Interviewer: What surface of the target does this binder cover?

Designer: The target is an acetyltransferase (GNAT) domain-containing protein from Cognatishimia, and the site spans several strands with their flanking helices and loops. The 66-residue minibinder lays its third helix and tail across them. Every structure and binding effect here is computed, not measured.

Interviewer: The target sequence is: MSAPIIRDATATDAEAISDVLVRSITELCSADHKNEPALLEGWLANKSPQHIRDMINAGAHMRVGVASGEIQSVGCYSSDGQIQLLYVAPEARGKGQSTALLESKEMELQAAGHSGISLVSSRTAESFYLARGWQLDGDRVACYSSDGQPMRKTLTPTKA

The starting binder is: SDEEEEEELEEIAEEVLEELEEEGNGYDSESIREIVKRIAERNGLTPEQTRKLRLKVMLELFNFAA

The two are predicted to dock like this:
């Protein structure tokens, strides 16, 4: 099994990215939406191909993990240390895709001298981040169709 | 009450989202931070309320690291 290739997303990736997000949310995140139509619809409302193109064109830094010529994971990150999205296709689960995207960004920020990185975790992913050295960062936050757990990880500066 | 605060913060989050859409660059981290700060100040929010507001806005724009 070869490691996934991580690259920047472009607007032409929007259909494949949307497909990964929709399938990941629908099939892997039932702990969060409970298969309740209103919760699921709320979670998916901003995951259309056009929305993804709009995000990329408006300056969102989105990366994809590619294996066997197919986009199988999607991450959206900020230069100041926030992971805004991180999802994996159902068929790629357990094959290191999410870990590769996460570690790629952690290493980048560490090399740039950042002391920490943060995110808001779904219920589904919380144990994944805990296992990788992330810590809870305050109380759960909720809005309309979703709630999540703020988390943070301290980055060790590289030797100058 | 906690319920009233949550409802108020959700309404203010909608105000933030509307302003981000009007500016056309609502997914870049600096724009989000600046607009959240401006609207939080306009509404007299405490630092803790401002943090909650920012997190609510992030949830609505991006959802999660899942």
């Amino acid at each position: 099994m070869s490691a996934p290739i991580i690259r920047d997303a472009t607007a032409t990736d929007a259909e494949a990215i949307s497909d990964v997000l929709v399938r990941s949310i629908t099939e892997l995140c039932s702990a969060d939406h409970k298969n309740e139509p209103a919760l699921l619809e709320g979670w998916l409302a901003n995951k259309s191909p056009q929305h993804i193109r709009d995000m990329i064109n408006a300056g969102a830094h989105m990366r994809v993990g590619v294996a066997s010529g197919e986009i199988q994971s999607v991450g959206c990150y900020s230069s100041d240390g926030q992971i805004q999205l991180l999802y994996v296709a159902p068929e790629a689960r357990g094959k290191g895709q999410s870990t590769a995207l996460l570690e790629s960004k952690e290493m980048e920020l560490q090399a740039a001298g950042h002391s920490g990185i943060s995110l808001v975790s779904s219920r589904t992913a919380e144990s994944f981040y805990l296992a990788r050295g992330w810590q809870l960062d305050g109380d759960r936050v909720a809005c309309y169709s979703s709630d999540g757990q703020p988390m943070r990880k301290t980055l060790t500066p590289t030797k100058a | 009450s906690d319920e009233e605060e949550e409802e108020e913060l959700e309404e203010i989050a909608e105000e933030v989202l509307e302003e981000l859409e009007e500016e056309g660059n609502g997914y870049d981290s600096e724009s989000i931070r600046e607009i959240v700060k401006r609207i939080a100040e306009r509404n007299g929010l405490t630092p803790e309320q401002t943090r909650k507001l920012r997190l609510k806005v992030m949830l609505e724009l991006f959802n999660f690291a899942a």

Each step is compared with the baseline, the best design so far. Does the binder variant Glu6Trp/Arg51Asn/Asn63Tyr/Ala66Phe hold the target more tightly?

Designer: Seemingly not; its predicted grip loosens greatly. Originally, Arg51 forms a salt bridge with target Asp137, Asn63 touches target Trp43, Ala66 bonds to the backbone of target Leu86, and Glu6 hardly participates. The variant cannot be placed reliably. Bulky rings may crowd the tail, but no single mutation can be blamed.

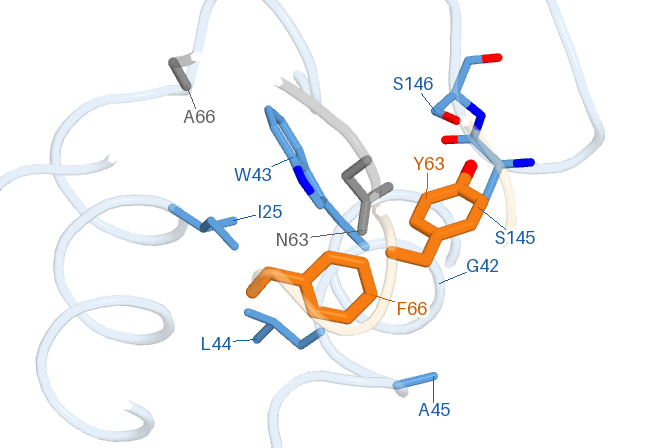
Ala66Phe and Asn63Tyr are overlaid on the earlier pose near target Trp43 and Ser146, with old side chains gray, new ones orange and target residues blue. Here and below, any dashes link polar atoms that lie close in one sampled model; the text counts only contacts that most of the models share.

Interviewer: How would you characterise the impact of Met58Gln/Ala66Gly on the bound state?

Designer: The modelled bound state is stabilised, making this the baseline. Gln58 lies against target Gln82 and Gln84, as methionine does, but adds hydrogen bonds to Gln82 and the Ile83 backbone. Gly66 trades target Leu86 and Tyr87 for backbone hydrogen bonding with Ser122. Either the polar amide or the more flexible tail could be responsible.

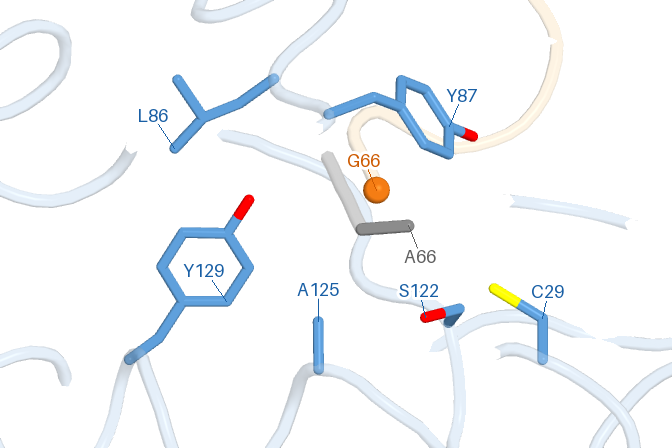
Ala66Gly is shown with target Leu86, Tyr87 and Ser122.

Interviewer: Suppose someone swaps in Gln58Ile. Is that an upgrade for binding?

Designer: No, a large predicted downgrade, with no dependable bound arrangement. Isoleucine cannot reproduce glutamine's hydrogen bonds to target Gln82 and Ile83. Since nonpolar methionine is tolerated here, I suspect branching next to the helix backbone also matters.

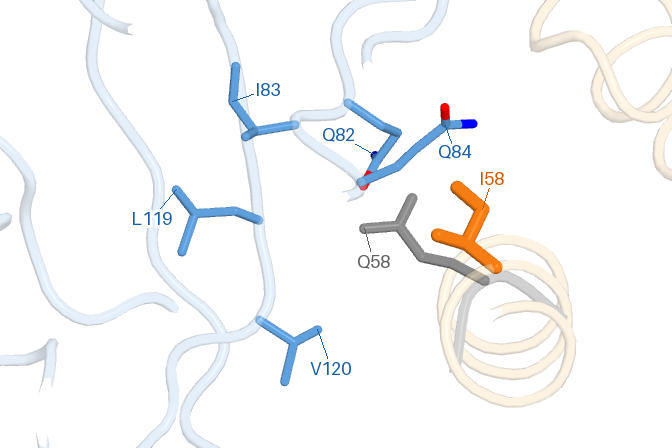
Gln58Ile is overlaid on the earlier pose beside target Gln82, Ile83 and Gln84.

Interviewer: Does Asp28Met tighten the hold?

Designer: Apparently not; the computed grip stays similar, and the baseline stands. Either residue touches target Gly59 and bonds backbone to backbone with target Ala58, an interaction that needs no particular side chain.

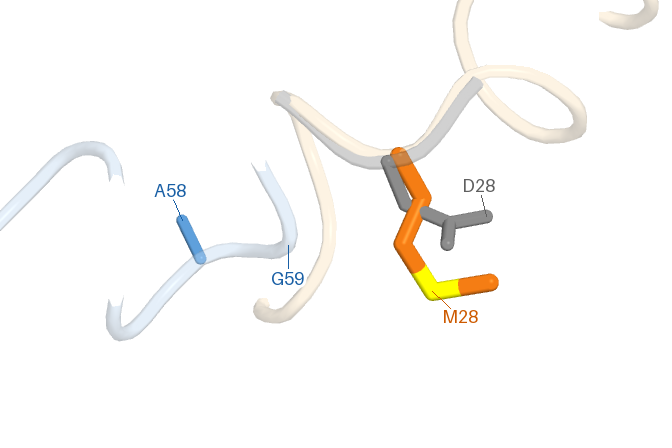
Asp28Met appears beside target Ala58 and Gly59.

Interviewer: What does Leu59Pro do to the bound state?

Designer: It is strongly destabilised in the prediction, leaving the binder's placement uncertain. Leu59, in the third helix, nestles against target Val120, Val141 and Cys143. Proline probably both sacrifices that hydrophobic fit and distorts the helix, since it lacks a backbone amide hydrogen.

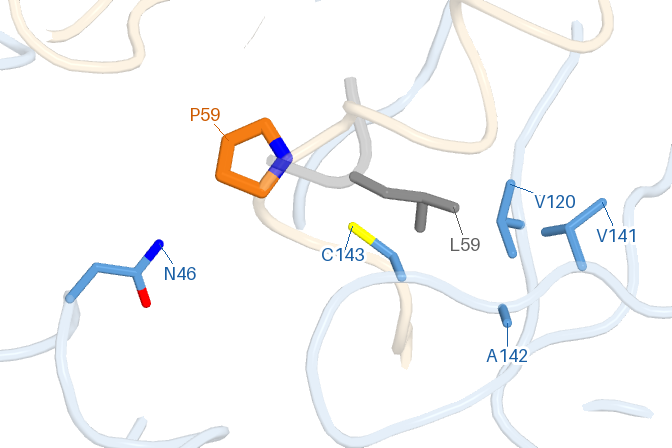
Leu59Pro is shown with target Val120, Val141 and Cys143.

Interviewer: Would Phe64Pro be an upgrade?

Designer: Yes, a predicted upgrade, and it is carried forward. Pro64 keeps contact with target Trp43 and Ser122 and the backbone hydrogen bond to Tyr87, while giving up target Cys143, Asp147 and Gly148. This position lies in the tail, outside the helix, where proline's rigidity may preset a suitable shape.

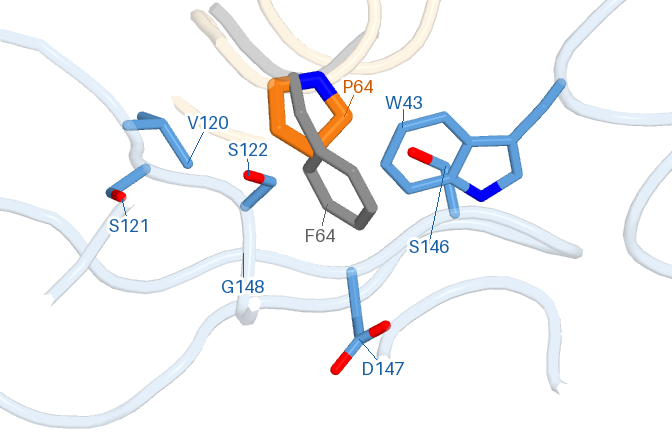
Phe64Pro appears among target Trp43, Ser122 and Asp147.

Interviewer: Does the Phe62Leu variant hold on more tightly?

Designer: Seemingly not; the modelled grip is much looser. Phe62, at the end of the third helix, rests against target Met55, Cys76, Gln84 and Leu85. Leucine reaches only Met55 and Gln84, suggesting that hydrophobicity is insufficient without the ring's size and shape.

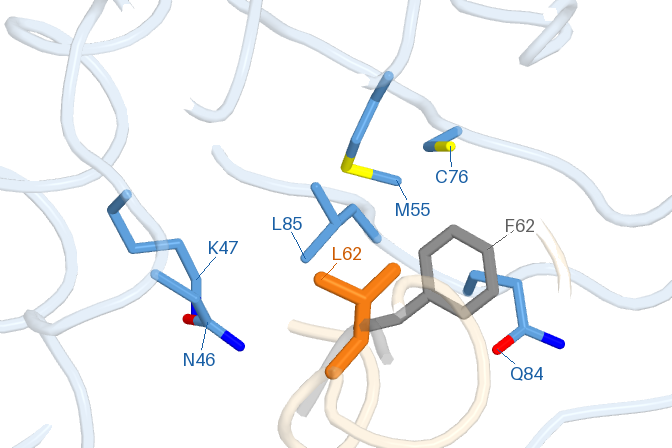
Phe62Leu is shown with target Met55, Cys76, Gln84 and Leu85.

Interviewer: How does Glu14Ser affect the bound state?

Designer: Its computed stability is essentially unaltered, so Glu14 stays. From the first helix, either side chain hydrogen bonds to target Tyr144. Serine loses glutamate's packing against that residue, apparently at little cost.

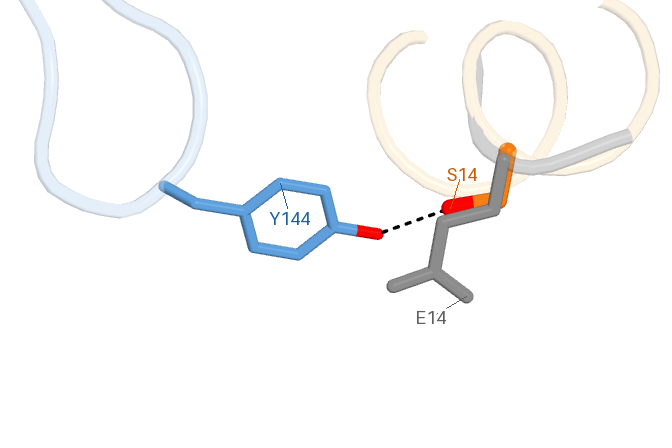
Glu14Ser appears beside target Tyr144.

Interviewer: Suppose Glu10Leu/Ala65Met goes in. Is that an upgrade?

Designer: No, a downgrade is predicted. Leu10 touches target Cys143 and Tyr144 just as glutamate does. Met65 keeps alanine's contacts with target Ile83, Gln84 and Leu85 and extends to Leu86 and Leu119, but binder Asn63 loses its hydrogen bond to target Ser146. The larger residue may disturb the tail, though the two mutations cannot be separated.

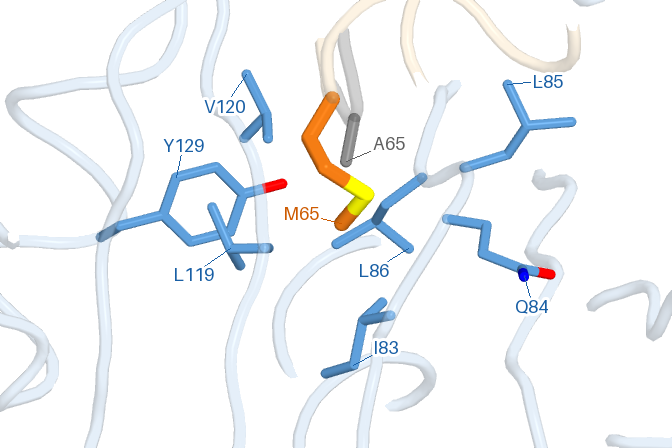
Ala65Met is shown among target Ile83, Leu86, Leu119 and Tyr129.

Interviewer: Does Arg33Lys/Ala65Trp give a firmer grip?

Designer: It seems not; the predicted grip weakens sharply. Arg33 only grazes target Asp80, and Lys33 finds no lasting partner. Trp65 leaves alanine's place on the strands, losing the backbone bond to target Val120, and lies toward target Trp43 and Tyr144. Plausibly the ring is too big for the original site, although Lys33 may contribute.

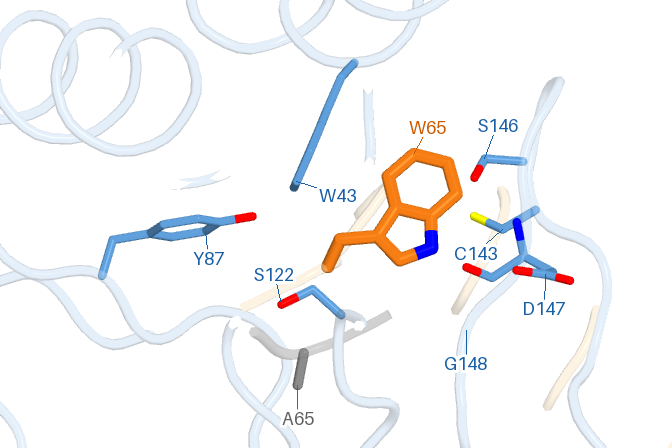
Ala65Trp is shown near target Trp43, Tyr87 and Ser122, with the old binder overlaid on the new pose.

Interviewer: What is the impact of Arg51Lys/Leu59Gln on the complex?

Designer: The modelled complex is greatly destabilised. Lys51 retains the salt bridge to target Asp137 but loses the hydrogen bond to its backbone. Gln59 hydrogen bonds to target Val141 and Ser146, yet forfeits leucine's packing against Val141, Ala142 and Cys143. My inference is that polar bonds replace that nonpolar fit poorly, but neither mutation is isolated.

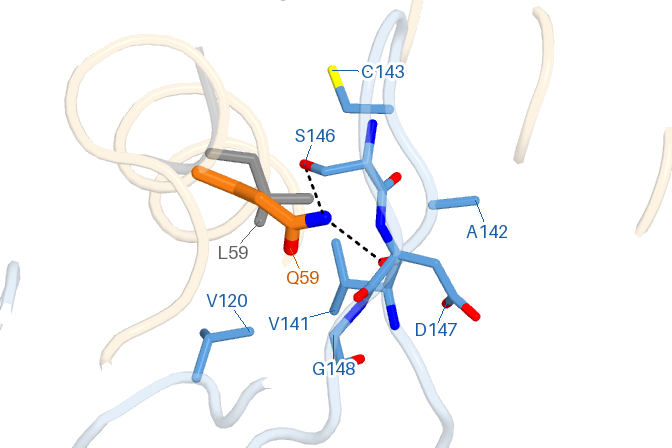
Leu59Gln appears with target Val141, Ala142, Cys143 and Ser146.

Interviewer: Would swapping in Phe62Ser improve binding?

Designer: No, expect a large downgrade. Serine keeps contact with target Leu85 but loses Met55, Cys76 and Gln84. As with leucine, a smaller side chain probably leaves this pocket underfilled.

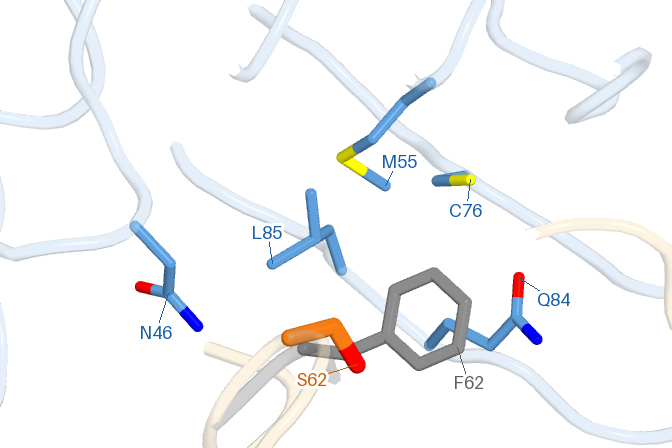
Phe62Ser is shown with target Met55, Cys76, Gln84 and Leu85.

Interviewer: Does the Asp28Trp variant cling more tightly?

Designer: Seemingly not; its computed grip loosens. Tryptophan gains contact with target Met55, Ala60 and Gln84, but the backbone bond to Ala58 disappears, and binder Tyr27 loses its hydrogen bond to target His51. Unlike flexible methionine, the bulky ring appears to displace the binder's loop.

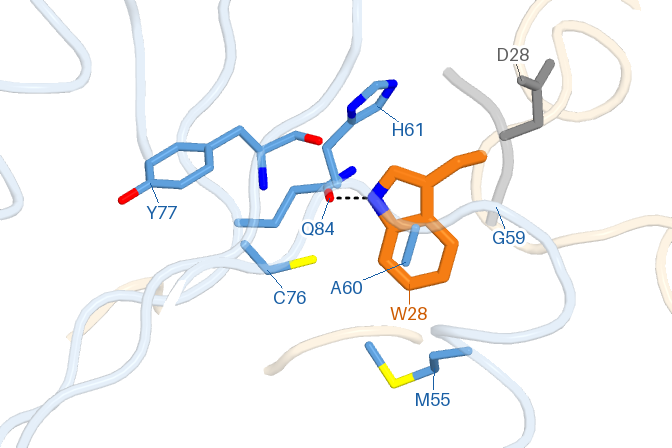
Asp28Trp appears among target Met55, Ala60 and Gln84.

Interviewer: How would you describe the bound state with Glu10Asp?

Designer: Stabilised, by the prediction, and this becomes the baseline. The shorter acid keeps target Tyr144 and releases Cys143. Meanwhile, binder Glu60 gains hydrogen bonds to target Ser145 and the Tyr144 backbone. Those may help, but they also appear with Glu10Leu/Ala65Met, so they cannot guarantee a gain.

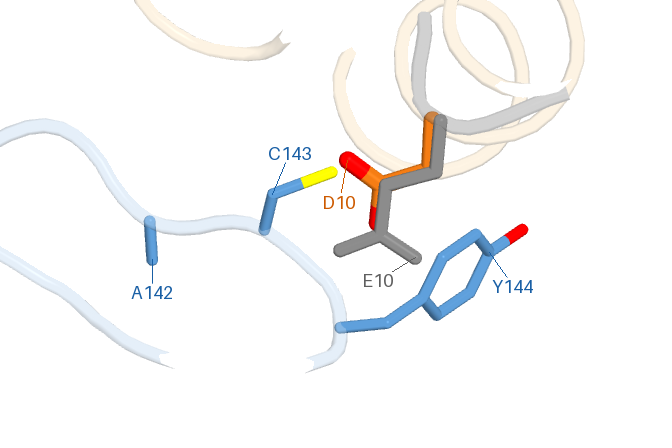
Glu10Asp is shown beside target Ala142, Cys143 and Tyr144.

Interviewer: Suppose someone introduces Gly24Pro/Gly26Ala/Leu55Ile/Asn63Gly. Is that an upgrade?

Designer: Yes, a modelled upgrade, and all four join the baseline. Pro24 remains peripheral, while Ala26 turns a glancing contact with target Ala58 into a backbone hydrogen bond. Ile55 keeps target Val141 and Pro150 and adds Val120. Gly63 sheds asparagine's hydrogen bonds to target Asn46, Lys47 and Ser146, while the backbone of binder Phe62 picks up Lys47. A stiffer loop, fuller packing or an easier turn into the tail could each contribute.

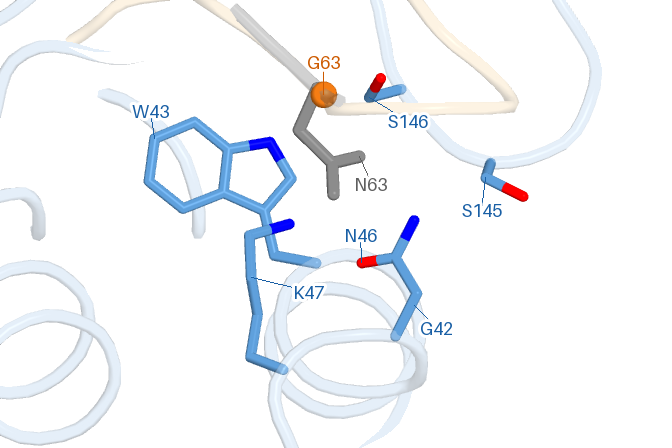
Asn63Gly appears with target Trp43, Asn46, Lys47 and Ser146.

Interviewer: Does Arg51Phe strengthen the hold?

Designer: Apparently not; the predicted grip stays similar, so Arg51 remains. Phenylalanine gives up the salt bridge and hydrogen bond to target Asp137 and leans on target Pro150 instead. The new nonpolar contact may offset the loss.

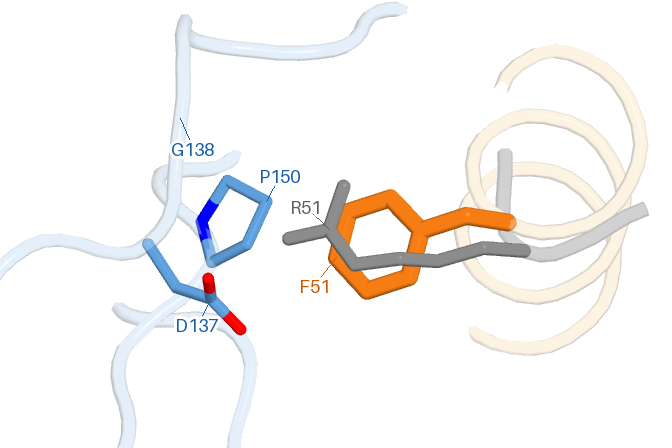
Arg51Phe is shown with target Asp137, Gly138 and Pro150.

Interviewer: Which design comes out best overall?

Designer: The one carrying Glu10Asp/Gly24Pro/Gly26Ala/Leu55Ile/Met58Gln/Asn63Gly/Phe64Pro/Ala66Gly. It is predicted to bind far better than the start, with a confidently modelled interface.

Its sequence is: SDEEEEEELDEIAEEVLEELEEEPNAYDSESIREIVKRIAERNGLTPEQTRKLRIKVQLELFGPAG

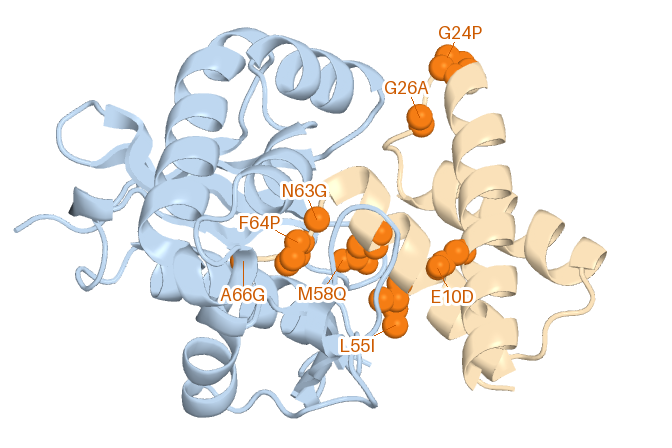
The whole final complex shows the target in pale blue and the binder in pale orange, with side chains that differ from the start as orange spheres.

Interviewer: So what does this target want from a binder?

Designer: The predictions favor an intact third helix with a hydrophobic face: Phe62 filling the pocket by target Met55 and Cys76, and Ile55 and Leu59 covering target Val120 and Val141. Binder position 58 accepts unbranched glutamine or methionine, although Gln58 is not among the final design's main contacts. Position 51 takes either arginine or phenylalanine.

They also favor a compact tail, Gly63, Pro64, Ala65 and Gly66, whose backbone bonds to target Leu86, Tyr87, Val120 and Ser122. At the edges, the binder loop around Tyr27 pairs with the backbone of target Ala58, while binder Asp10, Glu14 and Glu60 meet target Tyr144, with serine equally acceptable at 14.

In the binder, the predictions argue against shrinking Phe62, or placing proline at 59, isoleucine at 58 or tryptophan at 28. Less certainly, since the evidence comes from combined mutations, they discourage a polar residue at 59 and bulk at 65.